Binder edits against an acyl carrier protein from Campylobacterales

A lone asparagine, set in a short loop, stands out in an otherwise largely helical site rich in aromatic side chains. It belongs to the target, an acyl carrier protein from Campylobacterales, which is paired here with a 90-residue minibinder.

The target sequence, which may be a single domain of the protein: MTRLEFDKKIKELDLTRKTFAEIANVSYSGISTNWKDDKEIPSWVEPFLYYYEKSKTFDTFLSAIEKYKDKD

The starting binder: SNEEIEKKAKKVDKAIEKLENSELKDAEKLIEETEELVEDLLKEIEKEIKEAKKNGESNSVIRSYKLAYLKYKKKFADALAKIFKRLKNQ

Every structure and outcome here comes from computation, with no laboratory measurement behind it. Each round makes one edit to the working design, the best variant so far, and is judged against it. Residues belong to the binder unless marked as the target's.

1. Is the binder predicted to bind better with Lys74 to Val? Yes, better. On helix 3, the lysine lies against target Tyr50, Tyr51 and Lys54, and valine keeps the last two while trading target Tyr50 for Ser55. A compact, uncharged side chain may be more comfortable beside an aromatic ring and a positively charged lysine. Val74 enters the working design.

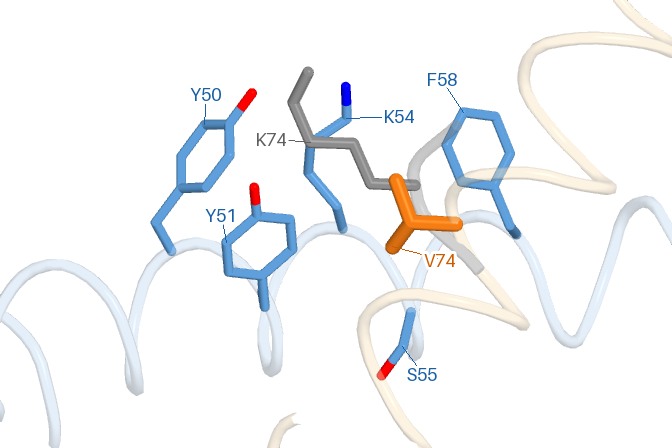
Lys74 to Val, with the old side chain in gray, the new one in orange, and target Tyr50, Tyr51, Lys54, Ser55 and Phe58 in blue. Here and below, any dashes link polar atoms that lie close in one sampled model; the discussion ignores those that don't recur across predictions.

2. Is Arg63 to Asn bad news for binding? Yes, predicted binding suffers badly. From helix 3, the arginine hydrogen bonds to the backbone of target Ala24 and Asn25 and rests against target Trp44 and Phe48. The variant cannot be placed reliably on the target, so its contacts are unknown, though asparagine is plausibly too short to do both jobs. Arg63 stays.

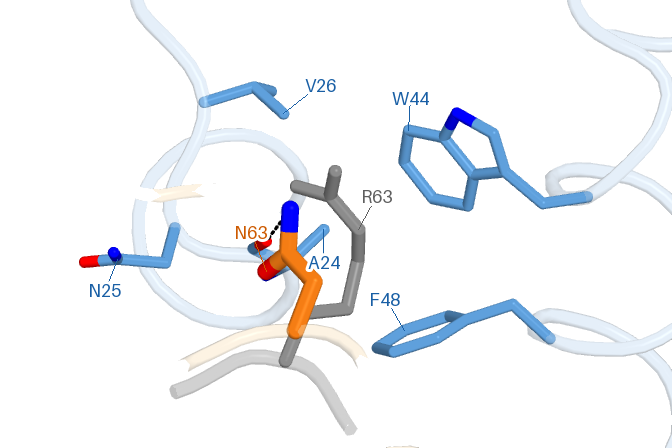
Arg63 to Asn, shown with target Ala24, Asn25, Trp44 and Phe48.

3. With Asn59 to Gln, would the binder hold the target more firmly? No, far less firmly in the prediction. Asn59, on helix 3, hydrogen bonds to target Asn25, the loop asparagine. Glutamine still touches that residue but makes no such bond, and Lys66 loses its own bond to it. The extra methylene seems to push the amide out of register, and the edit is dropped.

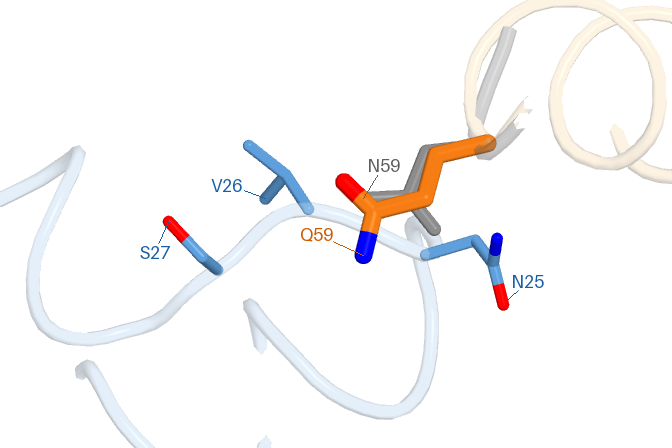
Asn59 to Gln, beside target Asn25, Val26 and Ser27.

4. What is Glu39 to Leu likely to do to binding? It is predicted to enhance it. The glutamate, on helix 2, has no lasting contact with the target, whereas leucine just grazes target Phe58 and Leu62. Along the same helix, Glu28, Glu35 and Val38 pick up contacts. Replacing a charge with a hydrocarbon probably helps helix 2 settle against this nonpolar surface. Leu39 is carried forward.

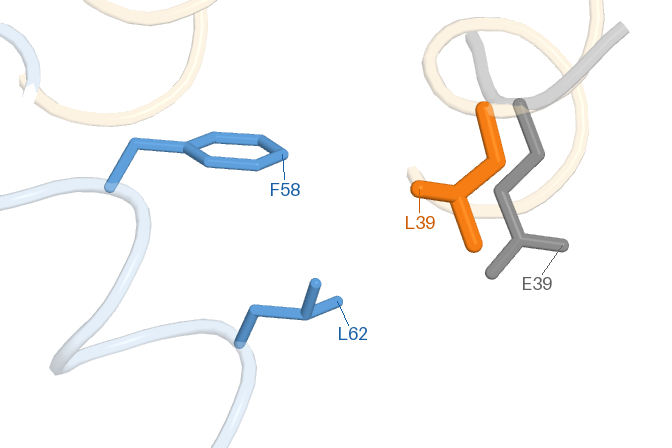
Glu39 to Leu, with target Phe58 and Leu62.

5. How, does Lys73 to Trp change binding? It sharply erodes predicted binding. This helix 3 lysine runs past target Ser55 and Phe58 and forms a salt bridge with target Asp59. Tryptophan keeps those neighbours and also reaches target Leu62, but offers the aspartate only a hydrogen bond, while several helix 2 contacts disappear. Added bulk apparently cannot replace the charge pair, so Lys73 remains.

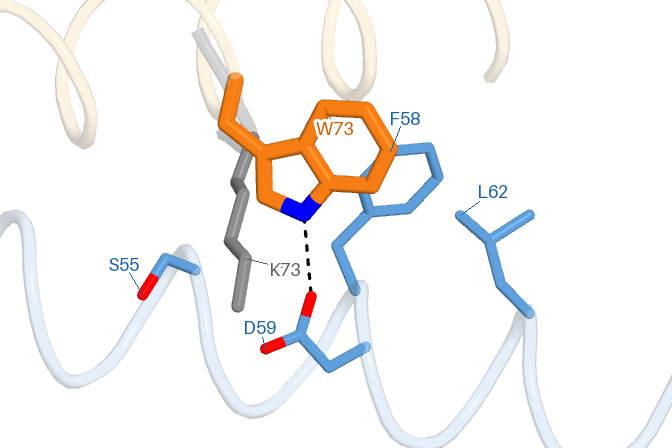
Lys73 to Trp, among target Ser55, Phe58, Asp59 and Leu62.

6. Does the binder bind better with Lys66 to Ala? No, it is predicted to bind worse. Lys66, on helix 3, hydrogen bonds to target Asn25 and to the backbone of target Glu22 and Ile23. Alanine retains only the contact with target Phe48, and Arg63 loses its backbone bonds too. This suggests that the lysine helps organise the polar network around the loop. The edit is set aside.

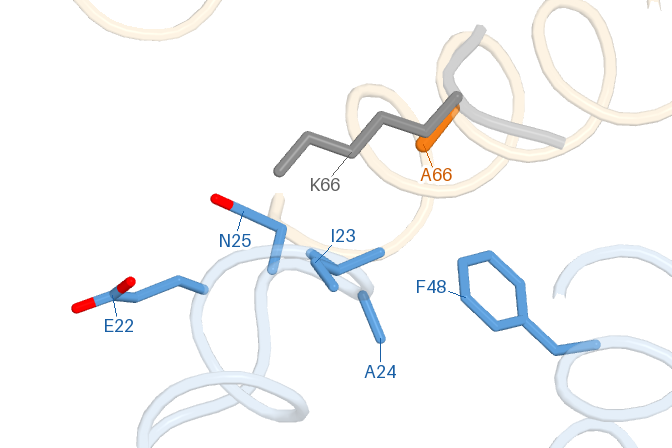
Lys66 to Ala, with target Glu22, Ile23, Asn25 and Phe48.

7. Is Lys66 to His bad news for binding? Yes, modelled binding suffers greatly. Histidine keeps the bond to the target Ile23 backbone and still meets target Phe48, but the bonds to target Glu22 and Asn25 go. A short, rigid ring probably cannot serve all the lysine's partners. The contacts do not explain why it fares worse than alanine. The working design keeps lysine.

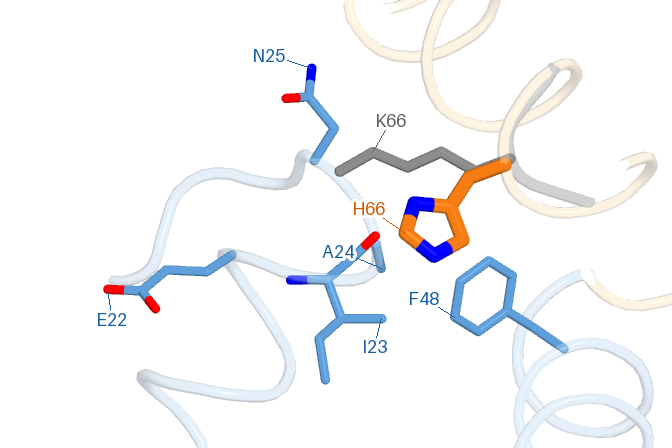
Lys66 to His, with target Glu22, Ile23, Asn25 and Phe48.

8. Would Leu42 to Val give the binder a firmer hold? No, the computed hold is much weaker. Leucine reaches from helix 2 to the ring of target Phe58, while valine makes no consistent contact, and Glu28, Ile31 and Ala81 also lose contacts. Valine's shorter reach, perhaps together with its lower preference for helices, may be responsible. Leu42 is retained.

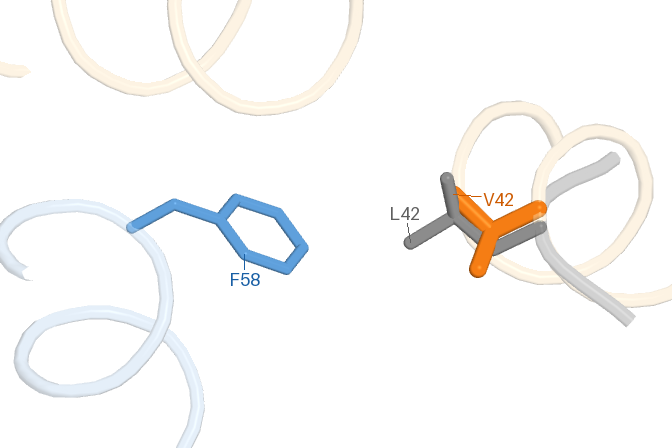
Leu42 to Val, next to target Phe58.

9. What is Glu28 to Asp likely to do to binding? Likely nothing, as the prediction is about the same. The helix 2 glutamate touches target Tyr68, and the shorter aspartate has no regular partner. That contact at the rim of the site appears to be worth little. The working design is unchanged.

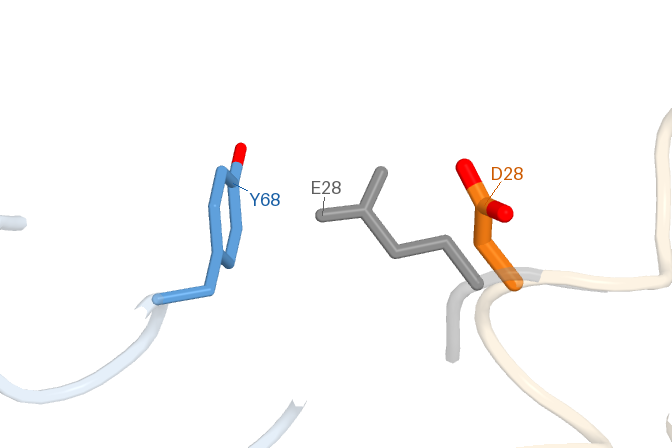
Glu28 to Asp, with target Tyr68.

10. How does Glu35 to Leu change binding? It boosts predicted binding. On helix 2, the glutamate touches target Leu62 and forms a salt bridge with target Lys69, but also sits near the like charge of target Glu66. Leucine instead nestles against target Phe58 and Phe61, and Leu39 and Phe76 gain contact with those rings, respectively. Better nonpolar cover and relief from repulsion plausibly outweigh the lost salt bridge. Leu35 joins the working design.

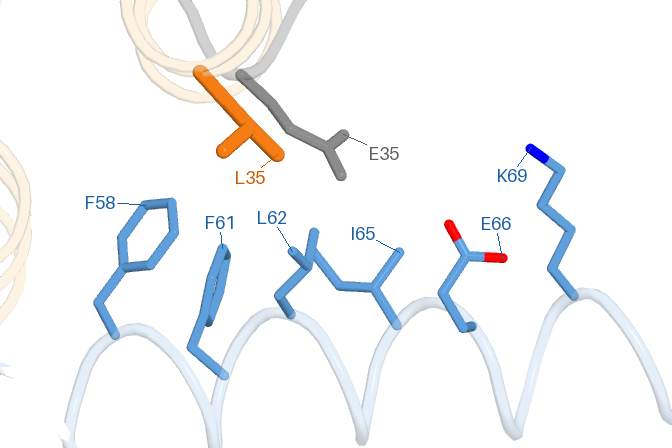
Glu35 to Leu, with target Phe58, Phe61, Leu62, Glu66 and Lys69.

11. Does the binder bind better with Arg63 to Pro? No, it is predicted to bind far worse. Proline only brushes target Ala24 and Trp44, giving up the arginine's bonds to the target backbone and its contact with target Phe48. It has no hydrogen to donate to such bonds and may also distort helix 3. The edit is discarded.

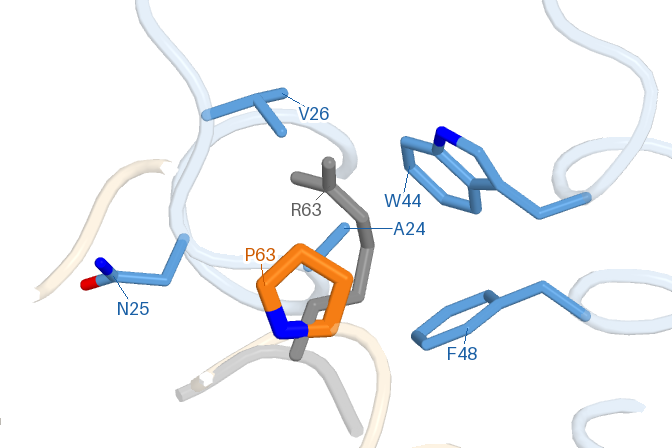
Arg63 to Pro, shown with target Ala24, Asn25, Trp44 and Phe48.

12. Is Asn59 to Leu bad news for binding? Yes, computed binding falls steeply. Leucine stays against target Asn25 but can hydrogen bond to it only through the backbone, and Arg63 loses its bond to target Ala24. Read with round 3, this suggests that the position needs a polar group at just the right length. Asn59 stays.

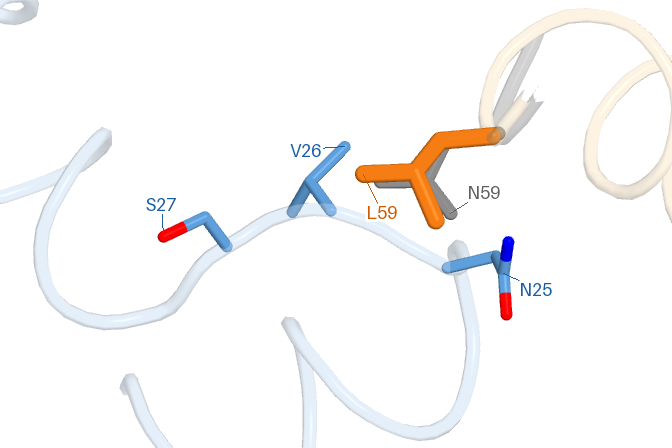
Asn59 to Leu, beside target Asn25, Val26 and Ser27.

13. With Ile62 to Gln, would the binder hold on more firmly? No, it is expected to hold about as firmly as before. The helix 3 isoleucine leans on target Asn25. Glutamine does too and adds a hydrogen bond to it, but Asn59 loses its own, so the gain and loss may cancel. The working design keeps Ile62.

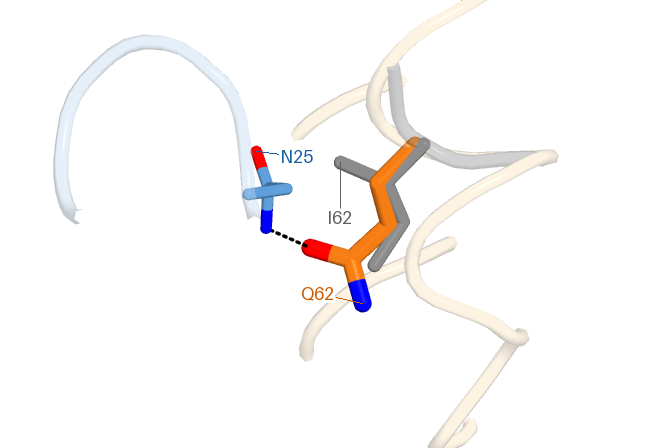
Ile62 to Gln, next to target Asn25.

14. What is Leu67 to Asn likely to do to binding? It is predicted to diminish it. From helix 3, leucine spans target Phe48 and Tyr51, whereas asparagine meets only the phenylalanine. A polar amide is probably a poorer cover for these rings than a hydrocarbon of similar size. The edit is not kept.

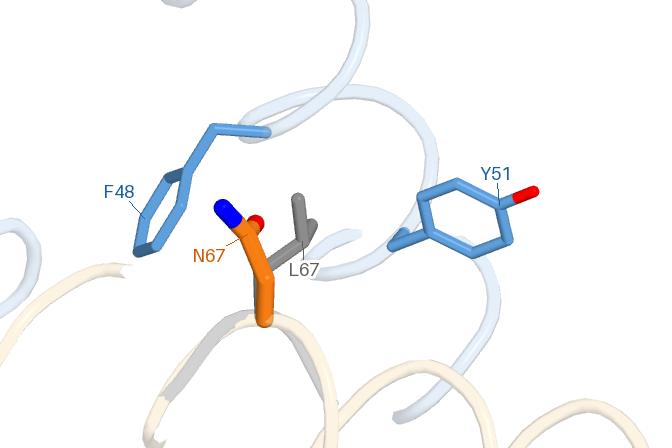
Leu67 to Asn, with target Phe48 and Tyr51.

15. How does Arg63 to Asn change binding now that Leu35 and Leu39 are present? It again erodes predicted binding severely. Asparagine bonds to the backbone of target Ala24 and touches target Trp44 and Phe48, but neither it nor Lys66 hydrogen bonds to target Asn25. Arginine's length and multiple hydrogen bond donors seem necessary to engage the loop fully, and Arg63 remains.

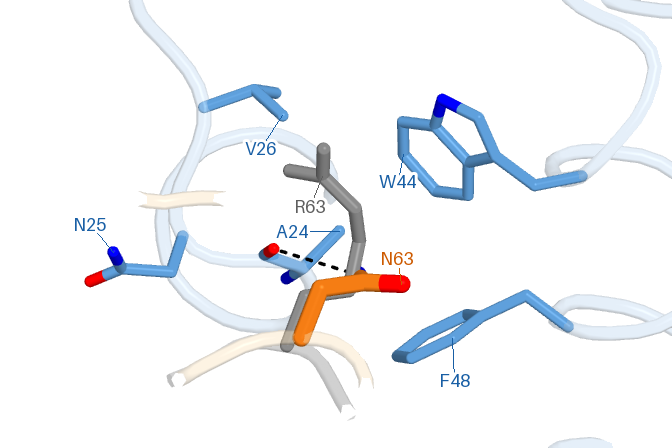
Arg63 to Asn in round 15, with target Ala24, Asn25, Trp44 and Phe48.

16. Does the binder bind better with Lys73 to Asn? No, modelled binding is far worse. Asparagine touches only target Ser55, losing target Phe58 and the salt bridge to target Asp59. Leu35, Val38 and Leu39 also come away from that phenylalanine. Since the much larger tryptophan is also costly, the missing positive charge is a likely common cause. Lys73 is retained.

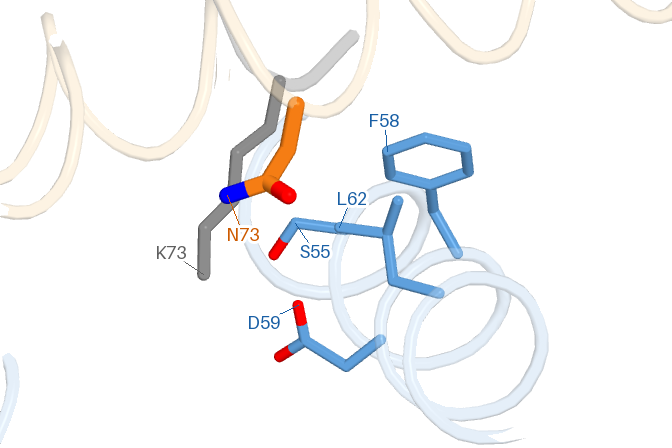
Lys73 to Asn, among target Ser55, Phe58, Asp59 and Leu62.

17. Is Leu39 to Pro bad news for binding? Yes, predicted binding suffers. In the working design, Leu39 sits against target Phe58 and Leu62. Proline holds neither, and Leu35 also slips off the phenylalanine. Lost nonpolar contact, possibly with strain in helix 2, would account for the decline. Leu39 stays.

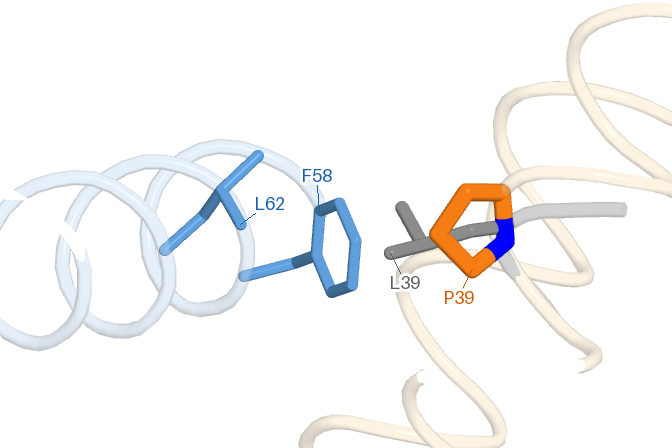
Leu39 to Pro, with target Phe58 and Leu62.

18. Would Lys66 to Arg give the binder a firmer hold? No, the predicted hold is weaker. Arginine preserves the charge, the bond to the target Ile23 backbone and the contact with target Phe48. Like alanine and histidine, however, it lacks the bonds to target Glu22 and Asn25. The fit of lysine's small ammonium tip seems to matter beyond its charge, and the edit is dropped.

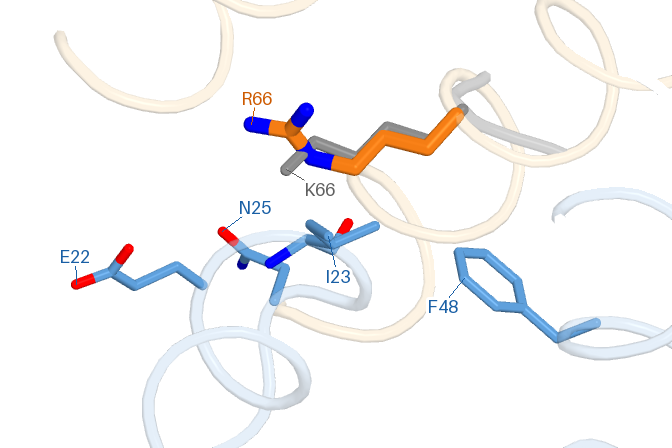
Lys66 to Arg, with target Glu22, Ile23, Asn25 and Phe48.

19. What is Leu80 to Ile likely to do to binding? Likely nothing, with computed binding about level. Either side chain reaches from helix 3 to target Phe61, so this spot appears indifferent to where the hydrocarbon branches. The working design keeps Leu80.

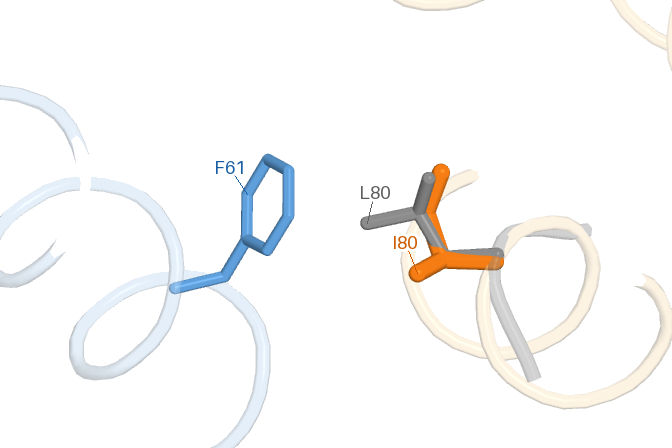
Leu80 to Ile, next to target Phe61.

The best design of the series is the one from round 10. It carries Lys74 to Val, Glu39 to Leu and Glu35 to Leu, has a confidently modelled interface, and is predicted to bind far better than the starting binder.

Its sequence: SNEEIEKKAKKVDKAIEKLENSELKDAEKLIEETLELVLDLLKEIEKEIKEAKKNGESNSVIRSYKLAYLKYKVKFADALAKIFKRLKNQ

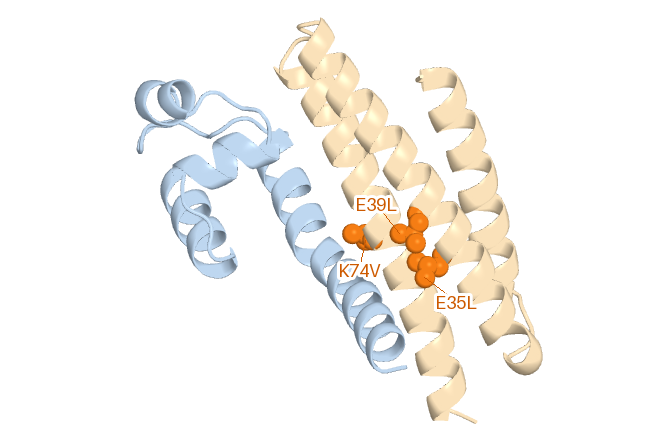
The whole final complex, with the target in pale blue, the binder in pale orange, and the side chains that differ from the start as orange spheres.

The predictions favor a binder that combines precisely placed polar groups with broad nonpolar cover. Around target Asn25 and the neighbouring backbone, they favor the short amide of Asn59, the long reach of Arg63 and the ammonium tip of Lys66. Further along helix 3, they favor Lys73 as a positive partner for target Asp59.

Over the target's aromatic surface, the preference is for aliphatic side chains: leucines at binder positions 35, 39 and 42 around target Phe58, and Leu67 and Val74 beside target Tyr51. Binder positions 28, 62 and 80 each tolerate the one alternative tried. The changes to avoid, by these predictions, are shortening Leu42, putting polar or charged groups at those aliphatic positions, placing proline at helical positions 39 or 63, and replacing the polar anchors, even with relatives as close as glutamine for Asn59 or arginine for Lys66.